# Side-chain requirements of a minibinder against RecO

An arginine near the C-terminus of the target, the DNA repair protein RecO from Bacteroidales, offers a binder two kinds of chemistry: a charged tip that can pair with acids and a long stem against which other side chains can rest. It belongs to a largely helical site, approached here by a 92-residue minibinder.

Target sequence: MIHRTQLIILNTTKVGERSLVLHTLSDEWGRRSFLTSVRAGSGMALFQPLSIVDAEVTENPRSDLWRVHALSACHPLMGIRTSPEKNAITLFMAEVLYRTVREGTNESDLFAWCERAILTLDALEGDFANYHLRFLLEFAAALGFSPSPEDLMPFAGDHLAQLRALLQADFGACMLVPLSGATRTEIARILLKYLGYHTETRIEVRSLRVLGELFR

Starting binder sequence: DDEELIEKLAFGLFYALWFYYFFLDGDDDDDDDDDEFIRAFVRLMKWAVRIVRILRSDDADPEEVKKLYKEFPKSFDQLFEFAEKRMSRDDD

Folding the sequences together gives this model.
């Protein structure tokens, strides 16, 4: 059965010389991987982390890996594509999502929330050095375990006051919480430990080092 | 102000990140071999941030612009060469 749907690209895996496995957060099937062919001259930009694509899916009941084709971008994401800072943030977001949302997970609102998070980042101007911290808080809420300050206390170390400020702020106020780059990195690690505890996974995110160096 | 330079920045940075995190993605607990790649990538990202800020500003410091143009080819070439070496080894 052929069906059009939307996919958020989290990661890709090369298979042989002409195929990719797309690891996605899909609109209809949640966290799911798909197989696609890559032709010479095809732009790899479509498969960038957190690209939002339309695709035709060929369902195959005999396989866990379905084929997709006729892919096209849902959004141009020009704010992200022309900003080195926003590109680094999308890699962080994709890495976190890929490592925490298990294959087969199908939370009904997770796709819609993630799409809004991507479009919000794309549109941001000015002060967004704290955005990845807000992303982690919203992601916890989307998974059903919004933290209280008490929930974070075992992880918080010396940062409980700053975590409380971030938890109590609306979006705009979050962006304005005064933090150094070093403090942002420590807070991100705290929030990743919290997420790992509740998702029963150990979350090690390589891209956090890049963010720590870009935002001081 | 040079559209070709902006496209090289966007493509080069994405290509390097894509290689680093998606082409090298394997076991998630090994992080000790990538220091040279991460340092080169961070240098290029810092360079790109500075160039974009200059291109968006009303008055550019000519000495800063001159310095930045001298550094671009080295950082980009390092990342591109690293990515090509990884592809050659994986092809056996």
């Amino acid at each position: 059965m052929i069906h059009r749907t939307q996919l958020i690209i989290l990661n890709t895996t090369k298979v042989g010389e002409r195929s990719l496995v797309l690891h996605t957060l899909s609109d209809e099937w949640g966290r799911r991987s798909f197989l696609t062919s890559v032709r010479a001259g095809s732009g790899m930009a479509l498969f960038q982390p957190l690209s939002i694509v339309d695709a035709e899916v060929t369902e195959n009941p005999r396989s866990d890996l379905w084929r997709v084709h006729a892919l096209s971008a849902c959004h141009p994401l020009m704010g992200i594509r022309t900003s080195p800072e926003k590109n680094a943030i999308t890699l962080f977001m994709a890495e976190v999502l890929y490592r925490t949302v298990r294959e087969g997970t199908n939370e009904s609102d997770l796709f819609a929330w993630c799409e809004r998070a991507i479009l919000t980042l794309d549109a941001l101007e000015g002060d967004f050095a704290n955005y990845h911290l807000r992303f982690l808080l919203e992601f916890a809420a989307a998974l059903g375990f919004s933290p209280s300050p008490e929930d974070l206390m075992p992880f918080a170390g010396d940062h409980l006051a700053q975590l409380r400020a971030l938890l109590q702020a609306d979006f705009g106020a979050c962006m304005l919480v005064p933090l150094s780059g070093a403090t942002r990195t420590e807070i991100a690690r705290i929030l990743l430990k919290y997420l790992g505890y509740h998702t029963e996974t150990r979350i090690e995110v390589r891209s956090l080092r890049v963010l720590g160096e870009l935002f001081r | 102000d040079d559209e070709e330079l902006i496209e090289k920045l966007a493509f080069g940075l994405f290509y390097a990140l894509w290689f680093y995190y998606f082409f090298l993605d394997g076991d998630d607990d090994d992080d000790d071999d990538d220091d040279e790649f991460i340092r080169a990538f961070v240098r290029l990202m810092k360079w790109a941030v500075r160039i974009v800020r200059i291109l968006r500003s009303d008055d550019a410091d000519p000495e800063e612009v001159k310095k930045l143009y001298k550094e671009f080819p080295k950082s980009f070439d390092q990342l591109f060469e690293f990515a090509e070496k990884r592809m050659s080894r994986d092809d056996d």

All structures and outcomes described here come from computation, and none has been measured in the laboratory.

In the starting complex, this arginine, R206, meets binder Y21 and D34. Along helix 1 of the binder, F14, L17, W18 and F22 cover a surface that includes target M44, Q48, P49 and L91. Helix 2 places nonpolar side chains against target P84, V210 and L214, with salt bridges to target R206, R209 and E213. Each design is made from and compared with the current lead, initially the starting binder.

## The faces of the two helices

The first design, D30->N/F41->N/V49->T/R56->L, is predicted to bind more weakly and is not kept. In the lead, binder F41 rests on target V210 and V49 on target P84 and E85, while D30 and R56 make little or no contact. The variant cannot be placed reliably. Added polarity at two packing positions may be responsible, but no replacement is tested alone.

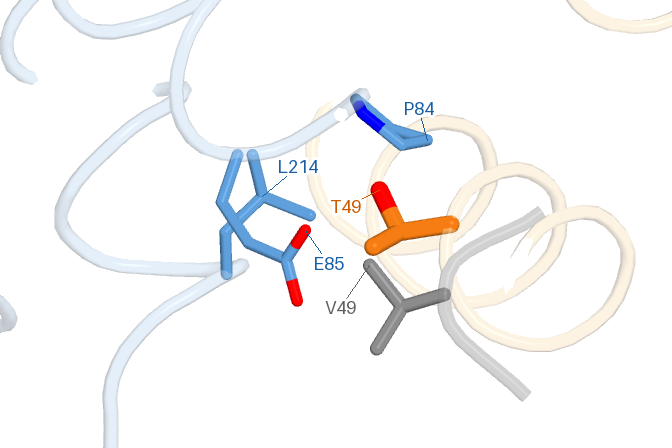
V49->T, overlaid on the earlier pose near target P84, E85 and L214, with the old side chain gray, the new one orange and target residues blue. Each close-up shows one of several predicted models, with close polar atoms joined by dashes; the text counts only contacts that most of the models share.

With F14->Y/Y21->L/D34->I, predicted affinity is about the same, and the lead stands. Binder Y14 gains a hydrogen bond to the backbone of target M44. However, L21 lies against target P49, giving up the tyrosine's bond to the backbone of target R206, and I34 packs against that arginine without a salt bridge. The gains and losses may cancel.

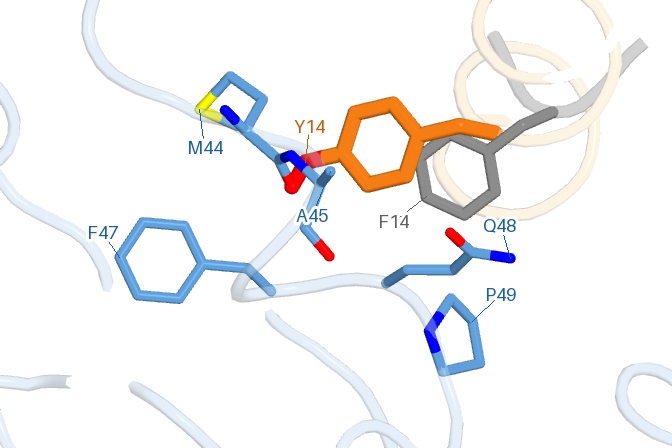
F14->Y beside target M44, A45, Q48 and P49.

F23->Y/I38->V/V42->I/K46->I brings a predicted loss and is set aside. Binder F23 has no regular partner in the lead, whereas I38 lies against target R209, and V42 and K46 against target E213. Isoleucine cannot reproduce the lysine's salt bridge, a possible cause, although the variant has no dependable pose in which to examine this.

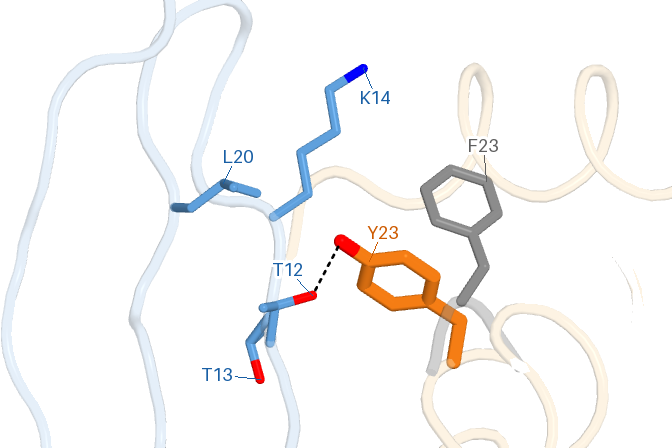
F23->Y near target T12, T13, K14 and L20.

The single replacement F41->Y scores about level with the lead, which stays. Either ring on binder helix 2 rests against target V210, so the added hydroxyl appears to be accommodated without benefit.

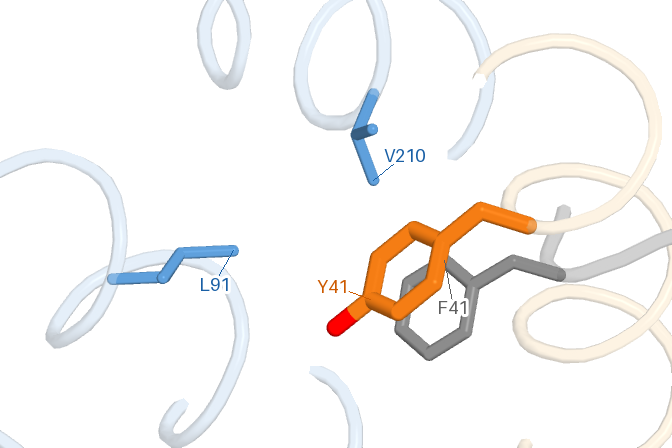
F41->Y with target L91 and V210.

Y21->H/D31->Y/F41->V leaves predicted affinity essentially unchanged and is not adopted. Binder H21 and the loop residue Y31 only graze target R206, and the short V41 no longer reaches target V210. New contacts from binder V52 to target P84 and from R56 to the target T82 backbone may compensate. In this combination, a ring at position 41 seems dispensable.

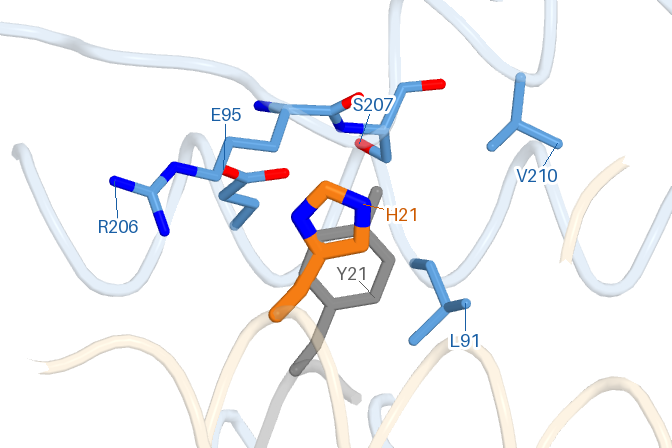
Y21->H near target L91, E95, R206 and S207.

## The middle of helix 1

With L17->Q, predicted affinity increases, and this design becomes the current lead. The leucine packed against target L91. Glutamine instead lies on target P49 and forms hydrogen bonds with target Q48 and N87, including the backbone of the latter. An amide can both donate and accept such bonds, which probably suits this polar patch. The binder also shifts, bringing its F14 onto target M44 and A45 and its W18 onto target L20.

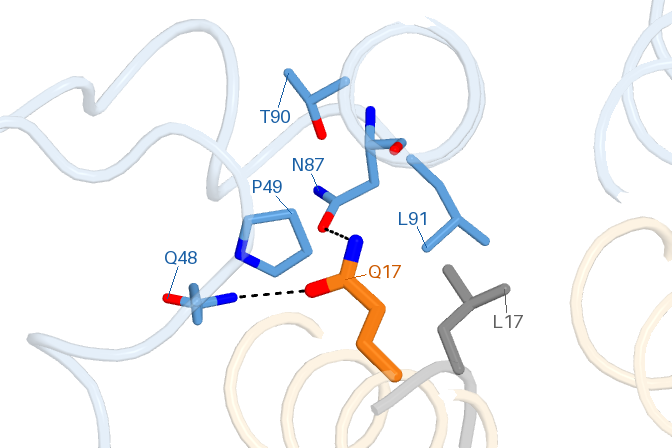
L17->Q among target Q48, P49, N87 and L91.

Y20->F/D25->S makes no appreciable difference to predicted binding, so the lead is retained. Binder F20 keeps its contact with target L91 but, lacking the hydroxyl, loses hydrogen bonds to target E95 and the S207 backbone. In the following loop, S25 gives up a bond to target T13. These bonds seem to contribute little overall, perhaps because water can satisfy the same groups.

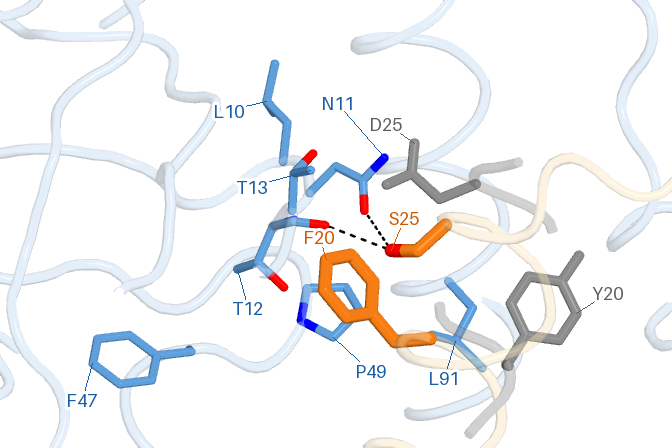
Y20->F/D25->S with target N11, T12, T13 and L91.

Predicted affinity holds steady with W18->F, and the lead keeps its tryptophan. That side chain spans target L20, M44 and F47, whereas phenylalanine retains only M44. The smaller ring appears sufficient for this nonpolar patch.

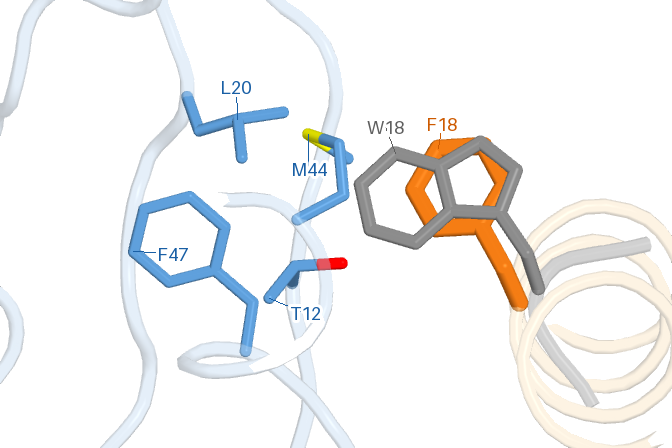
W18->F beside target L20, M44 and F47.

Y20->W/Y21->M is predicted to bind more tightly, and both replacements are carried forward. Binder W20 exchanges the tyrosine's hydrogen bonds for broader packing across target L91, R206, S207 and V210. M21 stays on target P49 but loses a bond to the target L10 backbone, while binder F23 gains contact with target R206. The broad indole is a plausible source of the gain, although its effect cannot be separated from that of the flexible methionine.

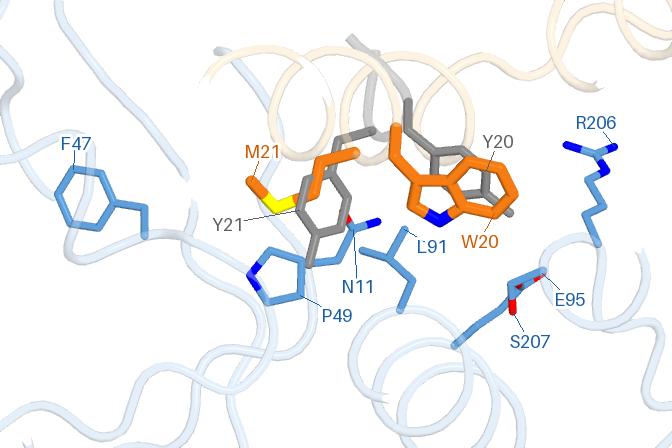
Y20->W/Y21->M among target P49, L91, R206 and S207.

## Helix 2 and the end of helix 1

L24->N/D34->E/D35->S/V52->Y scores much like the current lead and does not displace it. Binder N24 trades packing on target E95 for a hydrogen bond to target R99. E34 preserves the salt bridge to target R206, S35 loses the one to target R209, and Y52 spreads across target T82, S83 and P84. Wider packing may offset the lost charge pair.

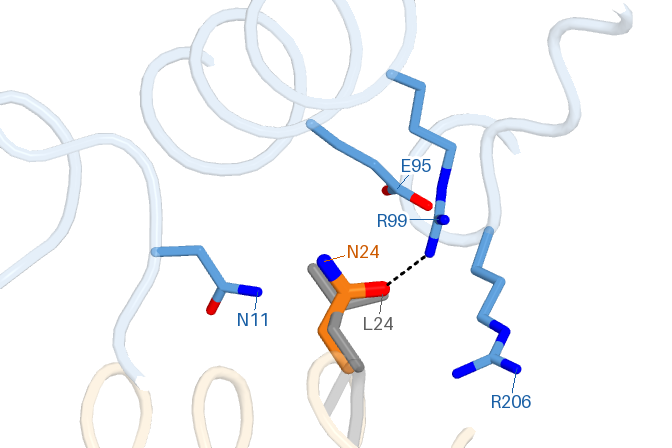
L24->N near target E95, R99 and R206.

For L24->A/V42->P, predicted affinity decreases sharply, and the design is dropped. In the lead, binder L24 touches target E95, and V42 sits against target V210 and E213. No reliable complex emerges for the variant. Proline lacks the backbone hydrogen needed within a helix and may distort helix 2, although shortening residue 24 could also contribute.

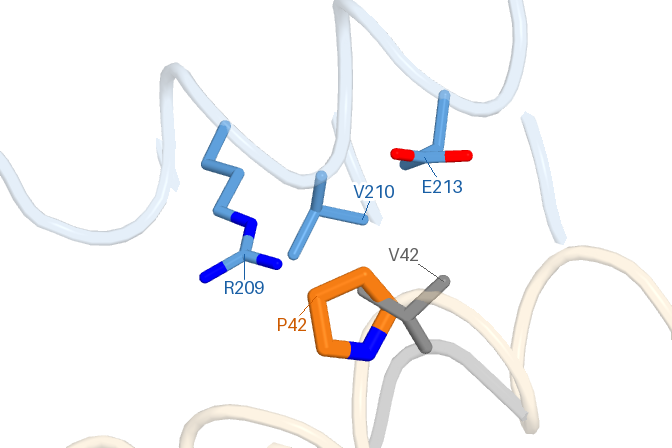
V42->P with target R209, V210 and E213.

## Along the length of helix 1

L9->M/A10->I/W18->F/F22->L yields a predicted gain and becomes the lead. Binder positions 9 and 10, previously without regular partners, now both reach target T82. F18 rests on target M44, and residue 22 remains unengaged. Binder L13 also meets target N87, and Q17 bonds to target T90. Since W18->F alone was neutral earlier, the extra reach at 9 and 10 is a reasonable but unproven explanation.

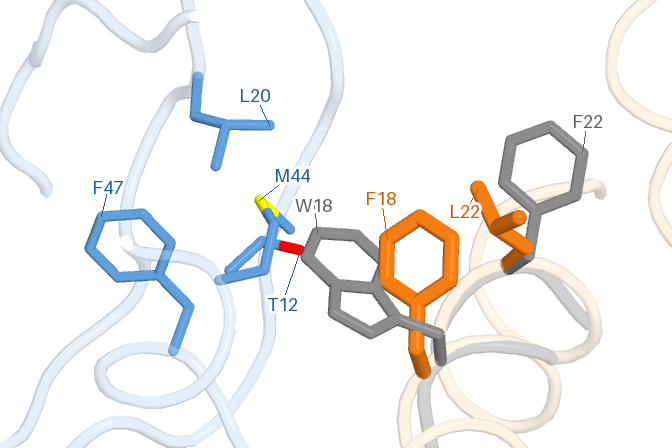
W18->F/F22->L near target T12, L20, M44 and F47.

F14->H/L24->G scores below the lead and is not retained. Binder H14 stays against target M44 and A45 but loses Q48, while G24 leaves target E95 and scarcely brushes R206. The recently gained contacts of binder L13 and Q17 also disappear. Reduced packing and glycine's low helix propensity may both play a part.

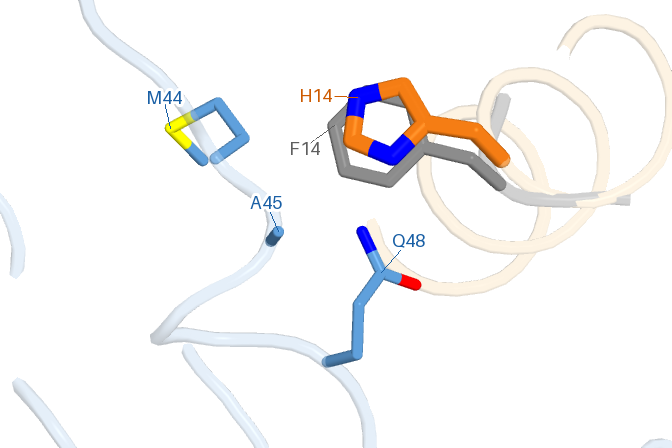
F14->H beside target M44, A45 and Q48.

With L13->I/L24->F, the binder is predicted to bind more tightly, and both replacements enter the lead. Binder I13 touches target P84 and N87 just as leucine did, while F24 keeps target R206 and leaves E95. Elsewhere, F18 reaches target L20 and M21 reaches target N11. However, I10 leaves target T82, and Q17 exchanges its bonds to target N87 and T90 for one to the N87 backbone. These mixed changes do not clearly explain the gain.

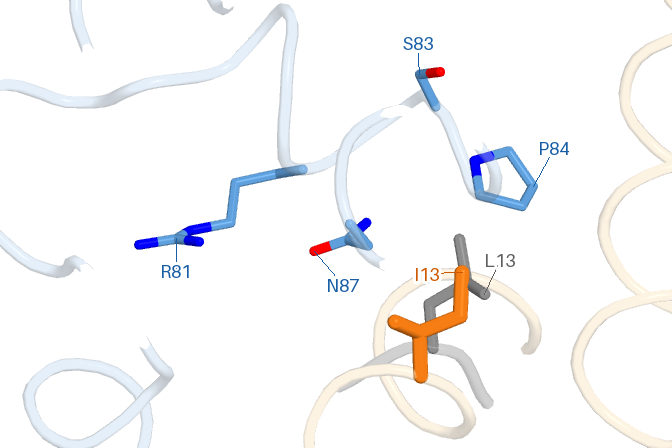
L13->I among target R81, S83, P84 and N87.

## Around the target arginines

Predicted affinity increases with F14->E/D25->H/R39->S, which takes over as the lead. Binder E14 still packs against target A45 and Q48, and adds a backbone hydrogen bond with Q48 and a salt bridge to target R81. On helix 2, S39 forms a hydrogen bond with target R209, where arginine had placed like charges together. H25 loses the bond to target T13, while binder Y15 gains one to the target S42 backbone. Better charge matching probably helps, though the share of each replacement is unknown.

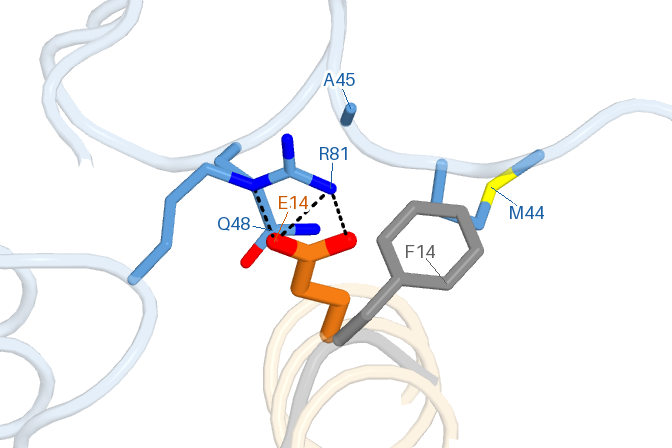
F14->E with target M44, A45, Q48 and R81.

D28->E has little effect on predicted affinity, and the aspartate stays. In the binder loop, D28 forms a salt bridge with target R206, whereas the longer glutamate finds no lasting partner. This bridge seems expendable, perhaps because binder D34 also pairs with that arginine.

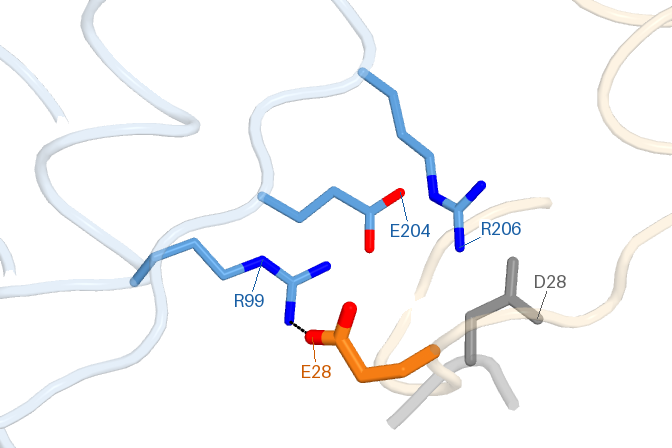
D28->E near target R99, E204 and R206.

S39->R/A48->M is predicted to bind more weakly, leaving the lead in place. Binder R39 again sets a positive charge beside target R209, at the cost of the serine's hydrogen bond. M48 touches target P84 as alanine did, but binder M45 loses target A88. Repulsion would fit the earlier gain on removing this arginine, although the bulk of the methionine may also matter.

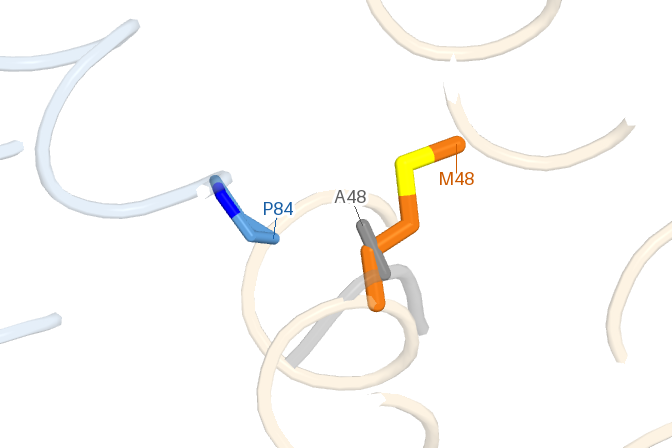
A48->M against target P84.

## The interface as a whole

The best design is the lead produced by F14->E/D25->H/R39->S, which also carries L9->M/A10->I/L13->I/L17->Q/W18->F/Y20->W/Y21->M/F22->L/L24->F. It scores far above the starting binder, and its interface is predicted with confidence.

Final binder sequence: DDEELIEKMIFGIEYAQFFWMLFFHGDDDDDDDDDEFISAFVRLMKWAVRIVRILRSDDADPEEVKKLYKEFPKSFDQLFEFAEKRMSRDDD

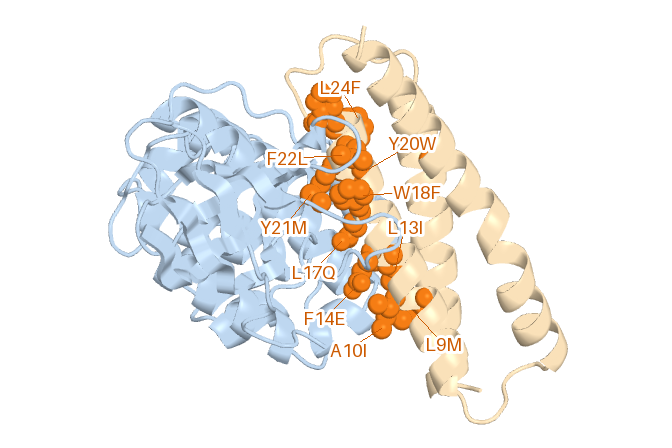
The final complex, with the target pale blue, the binder pale orange and side chains that differ from the start as orange spheres.

The predictions favor a helix 1 that mixes polar and nonpolar side chains. The clearest evidence, from a single replacement, supports glutamine at binder position 17, bonding to target Q48 and N87. Combined replacements support glutamate at 14 near target R81, tryptophan at 20 across target L91 and V210, and methionine at 21 on target P49. They also support substantial nonpolar side chains at 9, 10 and 13, along target R81 to N87, and phenylalanine at 24 against target R206. Either phenylalanine or tryptophan serves at 18, over target M44.

On helix 2, the favored design keeps nonpolar residues at 41, 42, 45, 48, 49 and 52 over target V210, L214 and P84. Acids at 34 and 35 and serine at 39 face target R206 and R209, and lysine at 46 pairs with target E213, although not every salt bridge appears necessary.

The features to avoid are all inferred from combined replacements. The predictions disfavor a positive charge beside target R209, proline within helix 2, and glycine or alanine at binder position 24. More tentatively, they argue against making positions 41 and 49 polar together or giving up the lysine at 46.